A tyrosine on a loop is the landmark of this binding site, and the starting nanobody surrounds it with framework side chains. The target is a DUF4313 domain-containing protein from Oscillibacter, possibly represented here by just one domain. All structures and binding changes below are computed from models of the interface, and none has been measured.

Target sequence: MKKQWTNFPGLHDEHIVSLHKEAYLNNQRLAVEVVAHEGGAEVPYALVTRNFSDEPISGPACSFFDSNNYGYILEWMLREGICTLTGNFVASGYCVYPEVEFDLALLQEGDAGSRAAPALAVLAGQDMLPPG

Starting nanobody: QVQLVESGGGLVQPGGSLRLSCVASGFTLSGADYNWFRQAPGKEREFVAGVFHYQDATYYADSVKGRFTVSRDDAKNTVYLQMNSLKPEDTGVYYCKRHDHRLNIDLWGQGTQVTVSS

Here is the predicted structure of the unmutated complex.
Amino acid sequence: MKKQWTNFPGLHDEHIVSLHKEAYLNNQRLAVEVVAHEGGAEVPYALVTRNFSDEPISGPACSFFDSNNYGYILEWMLREGICTLTGNFVASGYCVYPEVEFDLALLQEGDAGSRAAPALAVLAGQDMLPPG
Amino acid sequence: QVQLVESGGGLVQPGGSLRLSCVASGFTLSGADYNWFRQAPGKEREFVAGVFHYQDATYYADSVKGRFTVSRDDAKNTVYLQMNSLKPEDTGVYYCKRHDHRLNIDLWGQGTQVTVSS
């Protein structure tokens, strides 16, 4: 069953979004992307996770959330029950990145059928450690 | 106009306590994260403790966990850092930072000095 939302806060109209789970190339940790549906096409909107490879993660359904850029999305996901705060975090670049546990049943598989090249490139870019 | 002002720093002996205050002016506390950072001489500014804008979840650096408590009082527009069992390595300038998630903007206070020395 494919879960979709019509109340996503990042769009001002009636766009449908879905949440897609993917894996970071370097350590296979969970990555989560918001995908908008426009005219029958799936368009990547936001990669909401960060891959702090040197920091421990609580489990395979957990990931650090990019609350610096997408704090309003994290608030929405918590309200919708898409994820919960684990109490762990990473502080980096004067930002705090909370760890969350996702309800995997609400995530669709990453892109075997829609050619994941743009999503993979974005995930690969997040393999780099922040400067400083 | 808009600002954060820290206070409550001072000189304290090891094992003592201090409570820092971060008073917001020109805005309310709601809708933002509030984090305490500290900077010792010759070191980079490091995260100490913070309160998240949703559900008032709190986070602590390992070095202060169990000894420090962050809290907020929306009626007084103030964020607090209660520091107990202070150690010489807690010495530094303590800064309050606000992160606004809608505007993606940070606001820093000017800092308050904490010195833990016998």

Residues are numbered sequentially along each chain, without an antibody numbering scheme. The landmark is target Tyr94, which meets binder Phe37, Arg45 and Trp108. Nearby, binder Phe47 covers target Phe89, Ala91 and Val96, while the binder's CDR2 and CDR3 loops reach the helical part of the site. Each design makes a substitution in the incumbent, the best nanobody so far, and is compared with it.

## Design 1: His53Arg

Binder His53, in CDR2, only grazes target Gly71 and Glu75. There is reason to expect that His53Arg weakens binding.

The model finds no convincing placement for the variant. Arginine beside a glutamate looks attractive on paper, but a long side chain may have too little room so near a helix. The starting nanobody remains the incumbent.

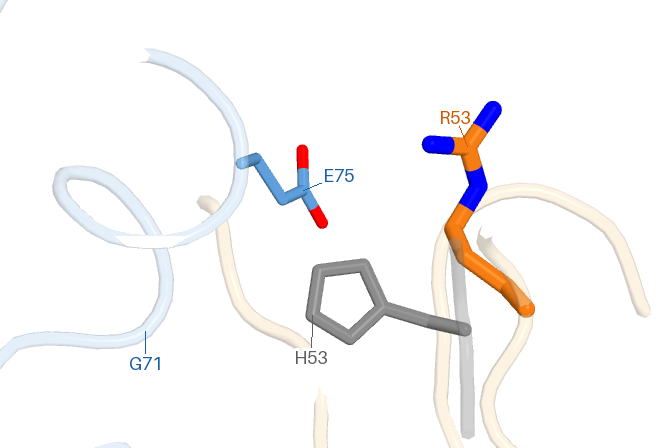
His53Arg near target Gly71 and Glu75, with the old side chain gray, the new one orange and target residues blue, as in every close-up. Only one of the repeated predictions is pictured each time, with dashes for its possible hydrogen bonds; some don't hold up in repeat predictions, and the text doesn't count them.

## Design 2: Ile105Glu

Binder Ile105, in CDR3, has no persistent contact with the target. When Ile105Glu is modeled, the stability of the complex is essentially unaffected.

The glutamate finds no steady partner either, and a new contact between binder Phe52 and target Leu78 brings no clear benefit. This position probably lies too far from the target for its charge to matter much. The substitution is not kept.

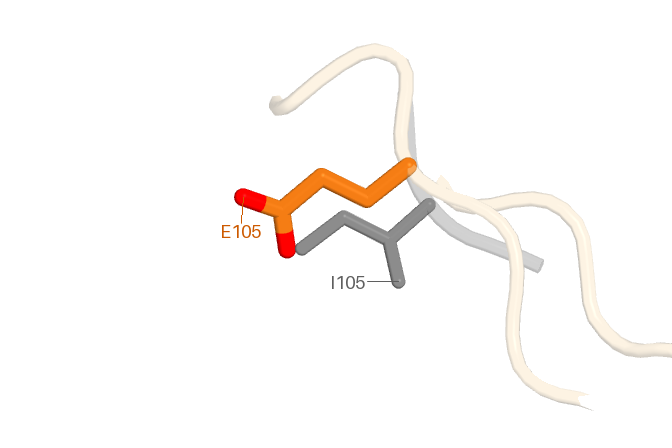
Ile105Glu, with no target residue close enough to be drawn.

## Design 3: Tyr59Val

Binder Tyr59, in CDR2, lies against target Gly87 and Phe89. With Tyr59Val, predicted affinity falls far below the incumbent's.

No reliable binding mode emerges. Glycine has no side chain, so a flat ring can settle close to its backbone while also reaching the phenylalanine. Valine is hydrophobic but probably too short to cover that surface. Tyr59 stays.

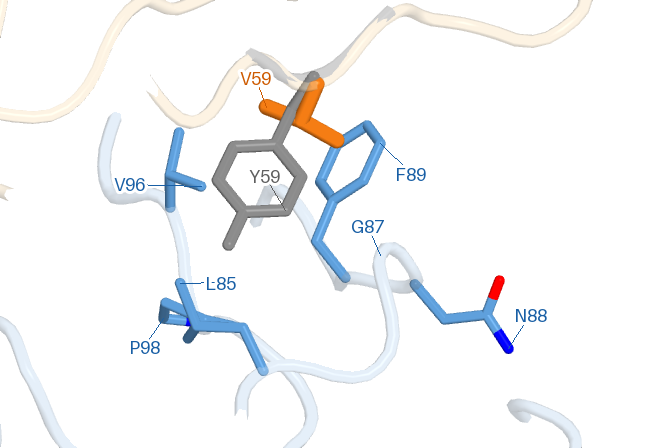
Tyr59Val laid onto the earlier design's pose, with target Leu85, Gly87, Asn88, Phe89, Val96 and Pro98.

## Design 4: Phe52Leu

Binder Phe52, in CDR2, touches target Leu74 and Leu85. Predicted binding by the Phe52Leu variant surpasses that of the incumbent.

Leucine keeps the contact with Leu85 and gives up Leu74, so the contacts alone do not explain the gain. A smaller, more flexible hydrophobic side chain may let the loop seat more comfortably. The variant becomes the incumbent.

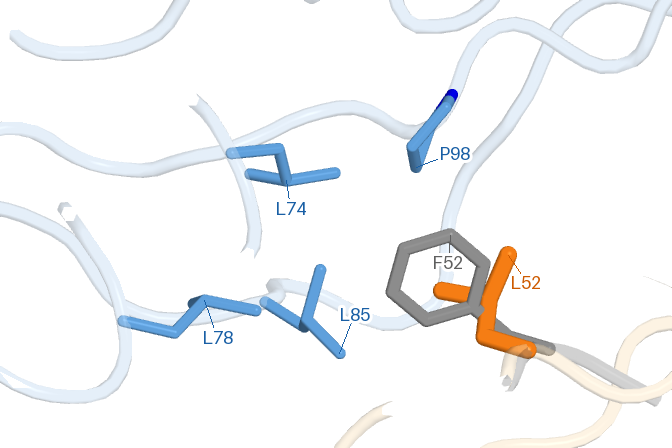
Phe52Leu among target Leu74, Leu78, Leu85 and Pro98.

## Design 5: Tyr54Asn

In the new incumbent, CDR2 residue Tyr54 rests against Leu78 and Arg79 on a target helix. In the Tyr54Asn variant, the association is predicted to be much weaker.

The model cannot position this nanobody with confidence. A tyrosine ring offers a broad face to both a leucine and the long stem of an arginine, and the small, polar asparagine probably cannot replace it. The incumbent stands.

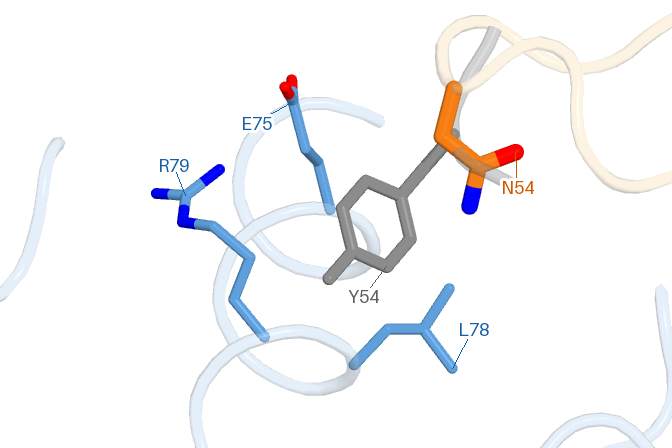
Tyr54Asn beside target Glu75, Leu78 and Arg79.

## Design 6: His101Ile

Binder His101, in CDR3, sits against target Gly71 and Tyr72. Upon His101Ile, the complex is expected to form far less readily.

The variant's orientation on the target is uncertain. Histidine is flat and can hydrogen bond, whereas isoleucine is branched and entirely nonpolar, so either shape or polarity could account for the loss. His101 is retained.

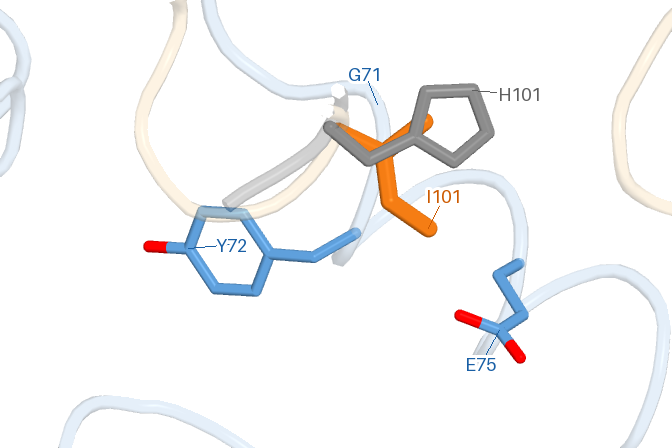
His101Ile near target Gly71, Tyr72 and Glu75.

## Design 7: Tyr54Leu

This design returns to binder Tyr54 and its contacts with target Leu78 and Arg79. The model suggests that Tyr54Leu makes binding much weaker.

As with asparagine, no dependable arrangement of the complex appears. Hydrophobicity alone seems insufficient here, which points to the tyrosine's reach, flat shape or hydroxyl. The substitution is dropped.

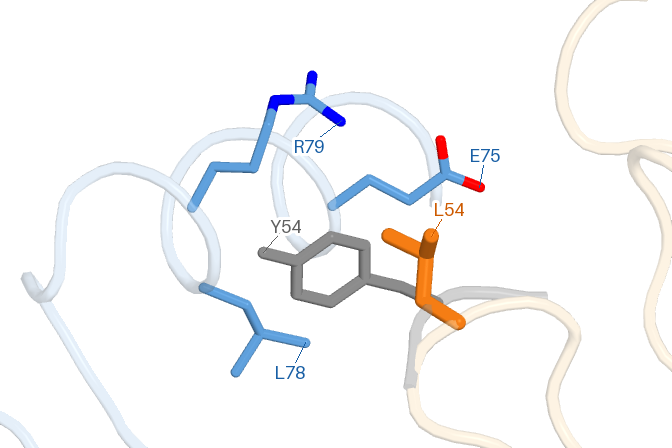
Tyr54Leu beside target Glu75, Leu78 and Arg79.

## Design 8: Tyr54Lys

Tyr54Lys puts a positive charge in place of the same ring next to target Leu78 and Arg79. When it is modeled, the complex is destabilized.

The nanobody docks differently, with Lys54 touching target Leu11 and Tyr45 and forming a salt bridge with Glu38. Loss of the ring, perhaps with repulsion from Arg79, may disfavor the original arrangement. An appealing new salt bridge means little when the pose that carries it is predicted to be poorer, and the incumbent is unchanged.

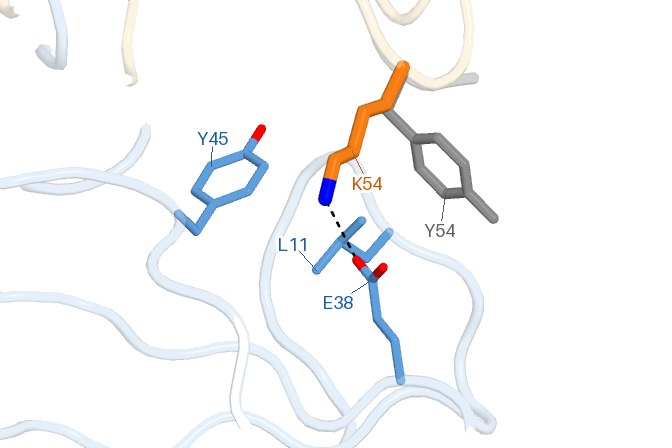
Tyr54Lys, with the old binder laid onto the new pose, near target Leu11, Glu38 and Tyr45.

## Design 9: Asn35Tyr

Binder Asn35, in CDR1, makes only marginal contact with target Val96. With Asn35Tyr, computed affinity decreases relative to the incumbent.

The tyrosine does press against Val96, and binder His53 gains a hydrogen bond to target Glu75. These additions do not explain the decline, though the bulky ring might crowd neighboring binder residues. Asn35 stays.

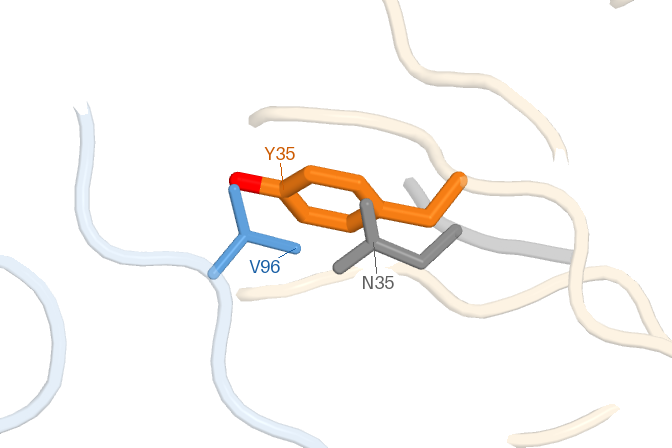
Asn35Tyr next to target Val96.

## Design 10: His53Ser

Binder His53 still just brushes target Glu75. Binding by the His53Ser variant is predicted to exceed that of the incumbent.

Serine hydrogen bonds to Glu75, and elsewhere binder Asn104 comes into contact with target Asn69. Read alongside the arginine result, this suggests that position 53 suits a compact donor that can reach the carboxylate without crowding the helix. The new incumbent carries Phe52Leu and His53Ser.

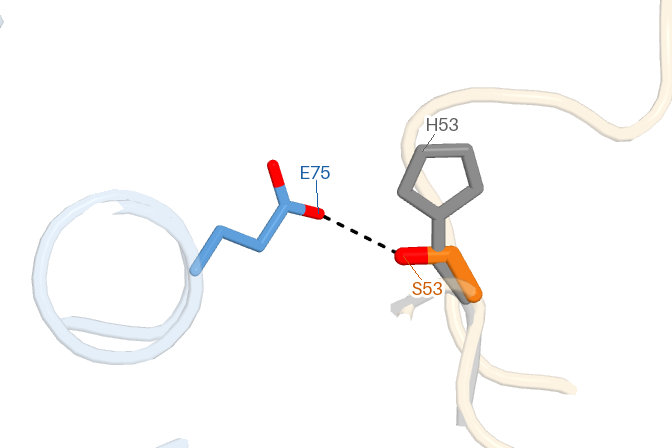
His53Ser next to target Glu75.

## Design 11: Lys97Leu

Binder Lys97, at the base of CDR3, hydrogen bonds to the backbone of target Tyr94. In the Lys97Leu variant, the modeled association is far weaker than in the incumbent.

Leucine touches Tyr94, but its side chain cannot donate a hydrogen bond, and the contact between binder Asn104 and target Asn69 also disappears. The lysine probably pins the target loop in a way that nonpolar contact cannot match. It is retained.

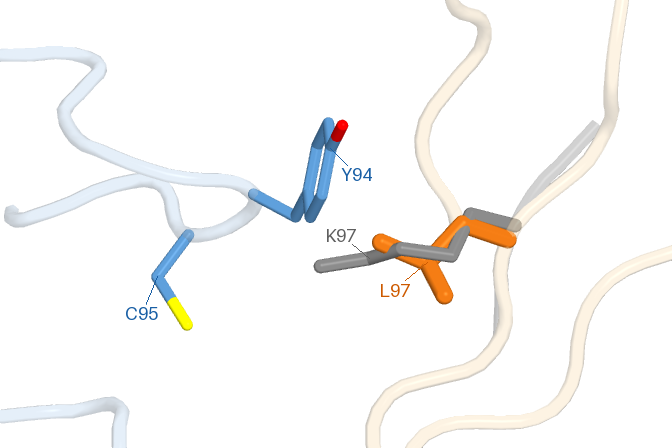
Lys97Leu near target Tyr94 and Cys95.

## Design 12: Tyr59Thr

Binder Tyr59 now contacts target Pro98 as well as Gly87 and Phe89. Upon Tyr59Thr, the complex is predicted to form much less readily.

The model settles on no trustworthy pose. Threonine preserves a hydroxyl but is about as short as valine, so it likely leaves the same surface uncovered. The incumbent holds.

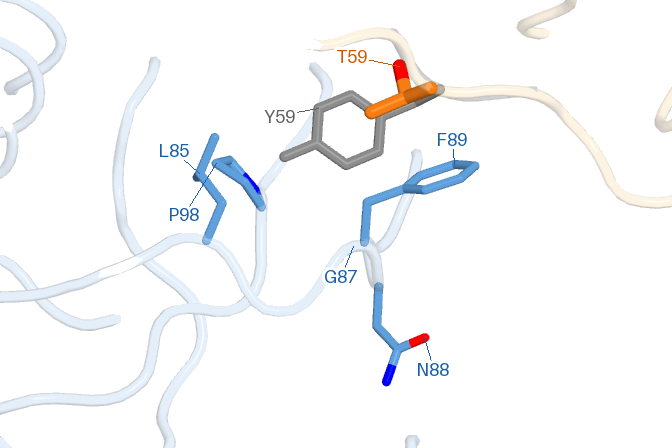
Tyr59Thr with target Leu85, Gly87, Asn88, Phe89 and Pro98.

## Design 13: Tyr59Arg

Tyr59Arg places a long, charged side chain where the binder's ring meets target Gly87, Phe89 and Pro98. There is reason to expect far weaker binding.

Again the placement is unresolved. Arginine has the length that valine and threonine lack, but it brings charge and flexibility to a largely nonpolar patch. Together the three results suggest a need for the aromatic ring, and Tyr59 stays.

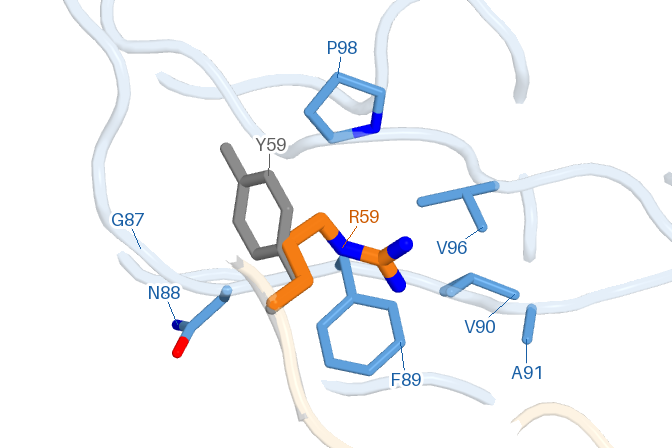
Tyr59Arg laid onto the earlier design's pose, with target Gly87, Asn88, Phe89, Val90, Ala91, Val96 and Pro98.

## Design 14: Tyr54Arg

Binder Tyr54 continues to lean on target Leu78 and Arg79. When Tyr54Arg is modeled, the complex is greatly destabilized.

No well-defined complex results. Repulsion from Arg79 may contribute, but neutral asparagine and leucine also fare badly, so loss of the tyrosine ring is the likelier common cause. The substitution is set aside.

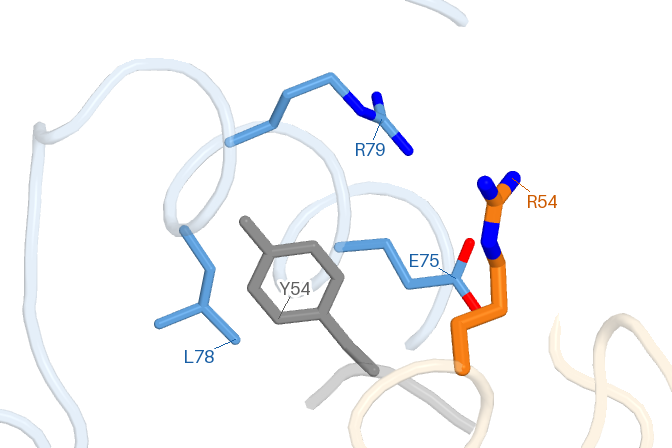
Tyr54Arg laid onto the earlier design's pose, beside target Glu75, Leu78 and Arg79.

## Design 15: Asn104Lys

Binder Asn104, in CDR3, touches target Asn69 and hydrogen bonds to its backbone. With Asn104Lys, predicted affinity rises above the incumbent's.

Lysine keeps the contact with Asn69 but loses the hydrogen bond, while binder Arg102 gains one to the backbone of target Pro9. The benefit may therefore be indirect, arising from a small adjustment of CDR3. The substitution is kept.

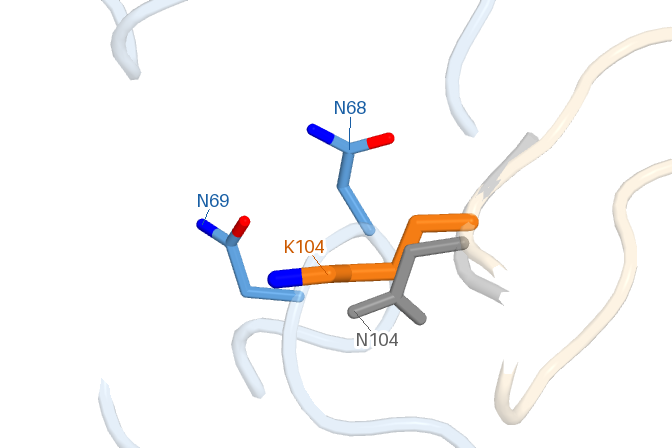
Asn104Lys near target Asn68 and Asn69.

## The resulting nanobody

The best design overall combines Phe52Leu, His53Ser and Asn104Lys. It is predicted to bind far better than the starting nanobody, although confidence in its modeled interface is only moderate.

Final sequence: QVQLVESGGGLVQPGGSLRLSCVASGFTLSGADYNWFRQAPGKEREFVAGVLSYQDATYYADSVKGRFTVSRDDAKNTVYLQMNSLKPEDTGVYYCKRHDHRLKIDLWGQGTQVTVSS

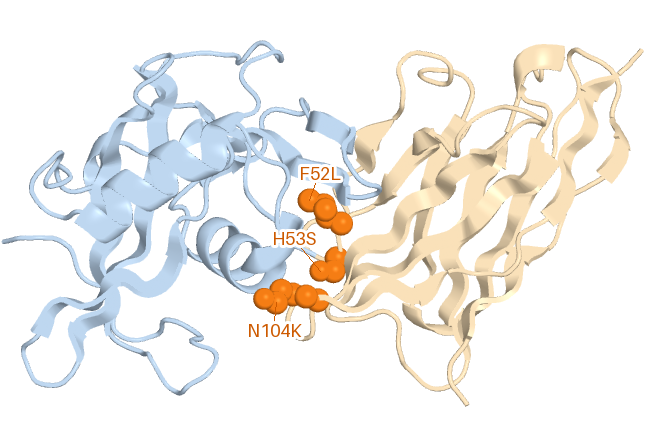
The whole final complex, with the target pale blue, the binder pale orange and the side chains that differ from the start as orange spheres.

## What the target wants from a binder

The predictions favor keeping tyrosine at binder position 59, over target Gly87, Phe89 and Pro98, and at 54, against target Leu78 and Arg79. They also favor Lys97 as a donor to the backbone of target Tyr94, and His101, which in the final model lies against target Gly71 and Tyr72 and hydrogen bonds to Glu75. Binder Phe37, Arg45, Phe47, His99 and Trp108 make contacts in both the starting and final models, but their importance is untested.

The predicted gains lie beside these anchors: a medium-sized hydrophobic residue at 52 facing target Leu85, a small hydrogen-bond donor at 53 facing Glu75, and lysine at 104 beside Asn69.

The models argue against short, aliphatic or positively charged replacements for either tyrosine, nonpolar replacements for Lys97 or His101, and extra bulk at 35 or 53. An added contact is not enough reason to keep a substitution, because the predictions here favor designs that preserve the anchors and improve the fit around them.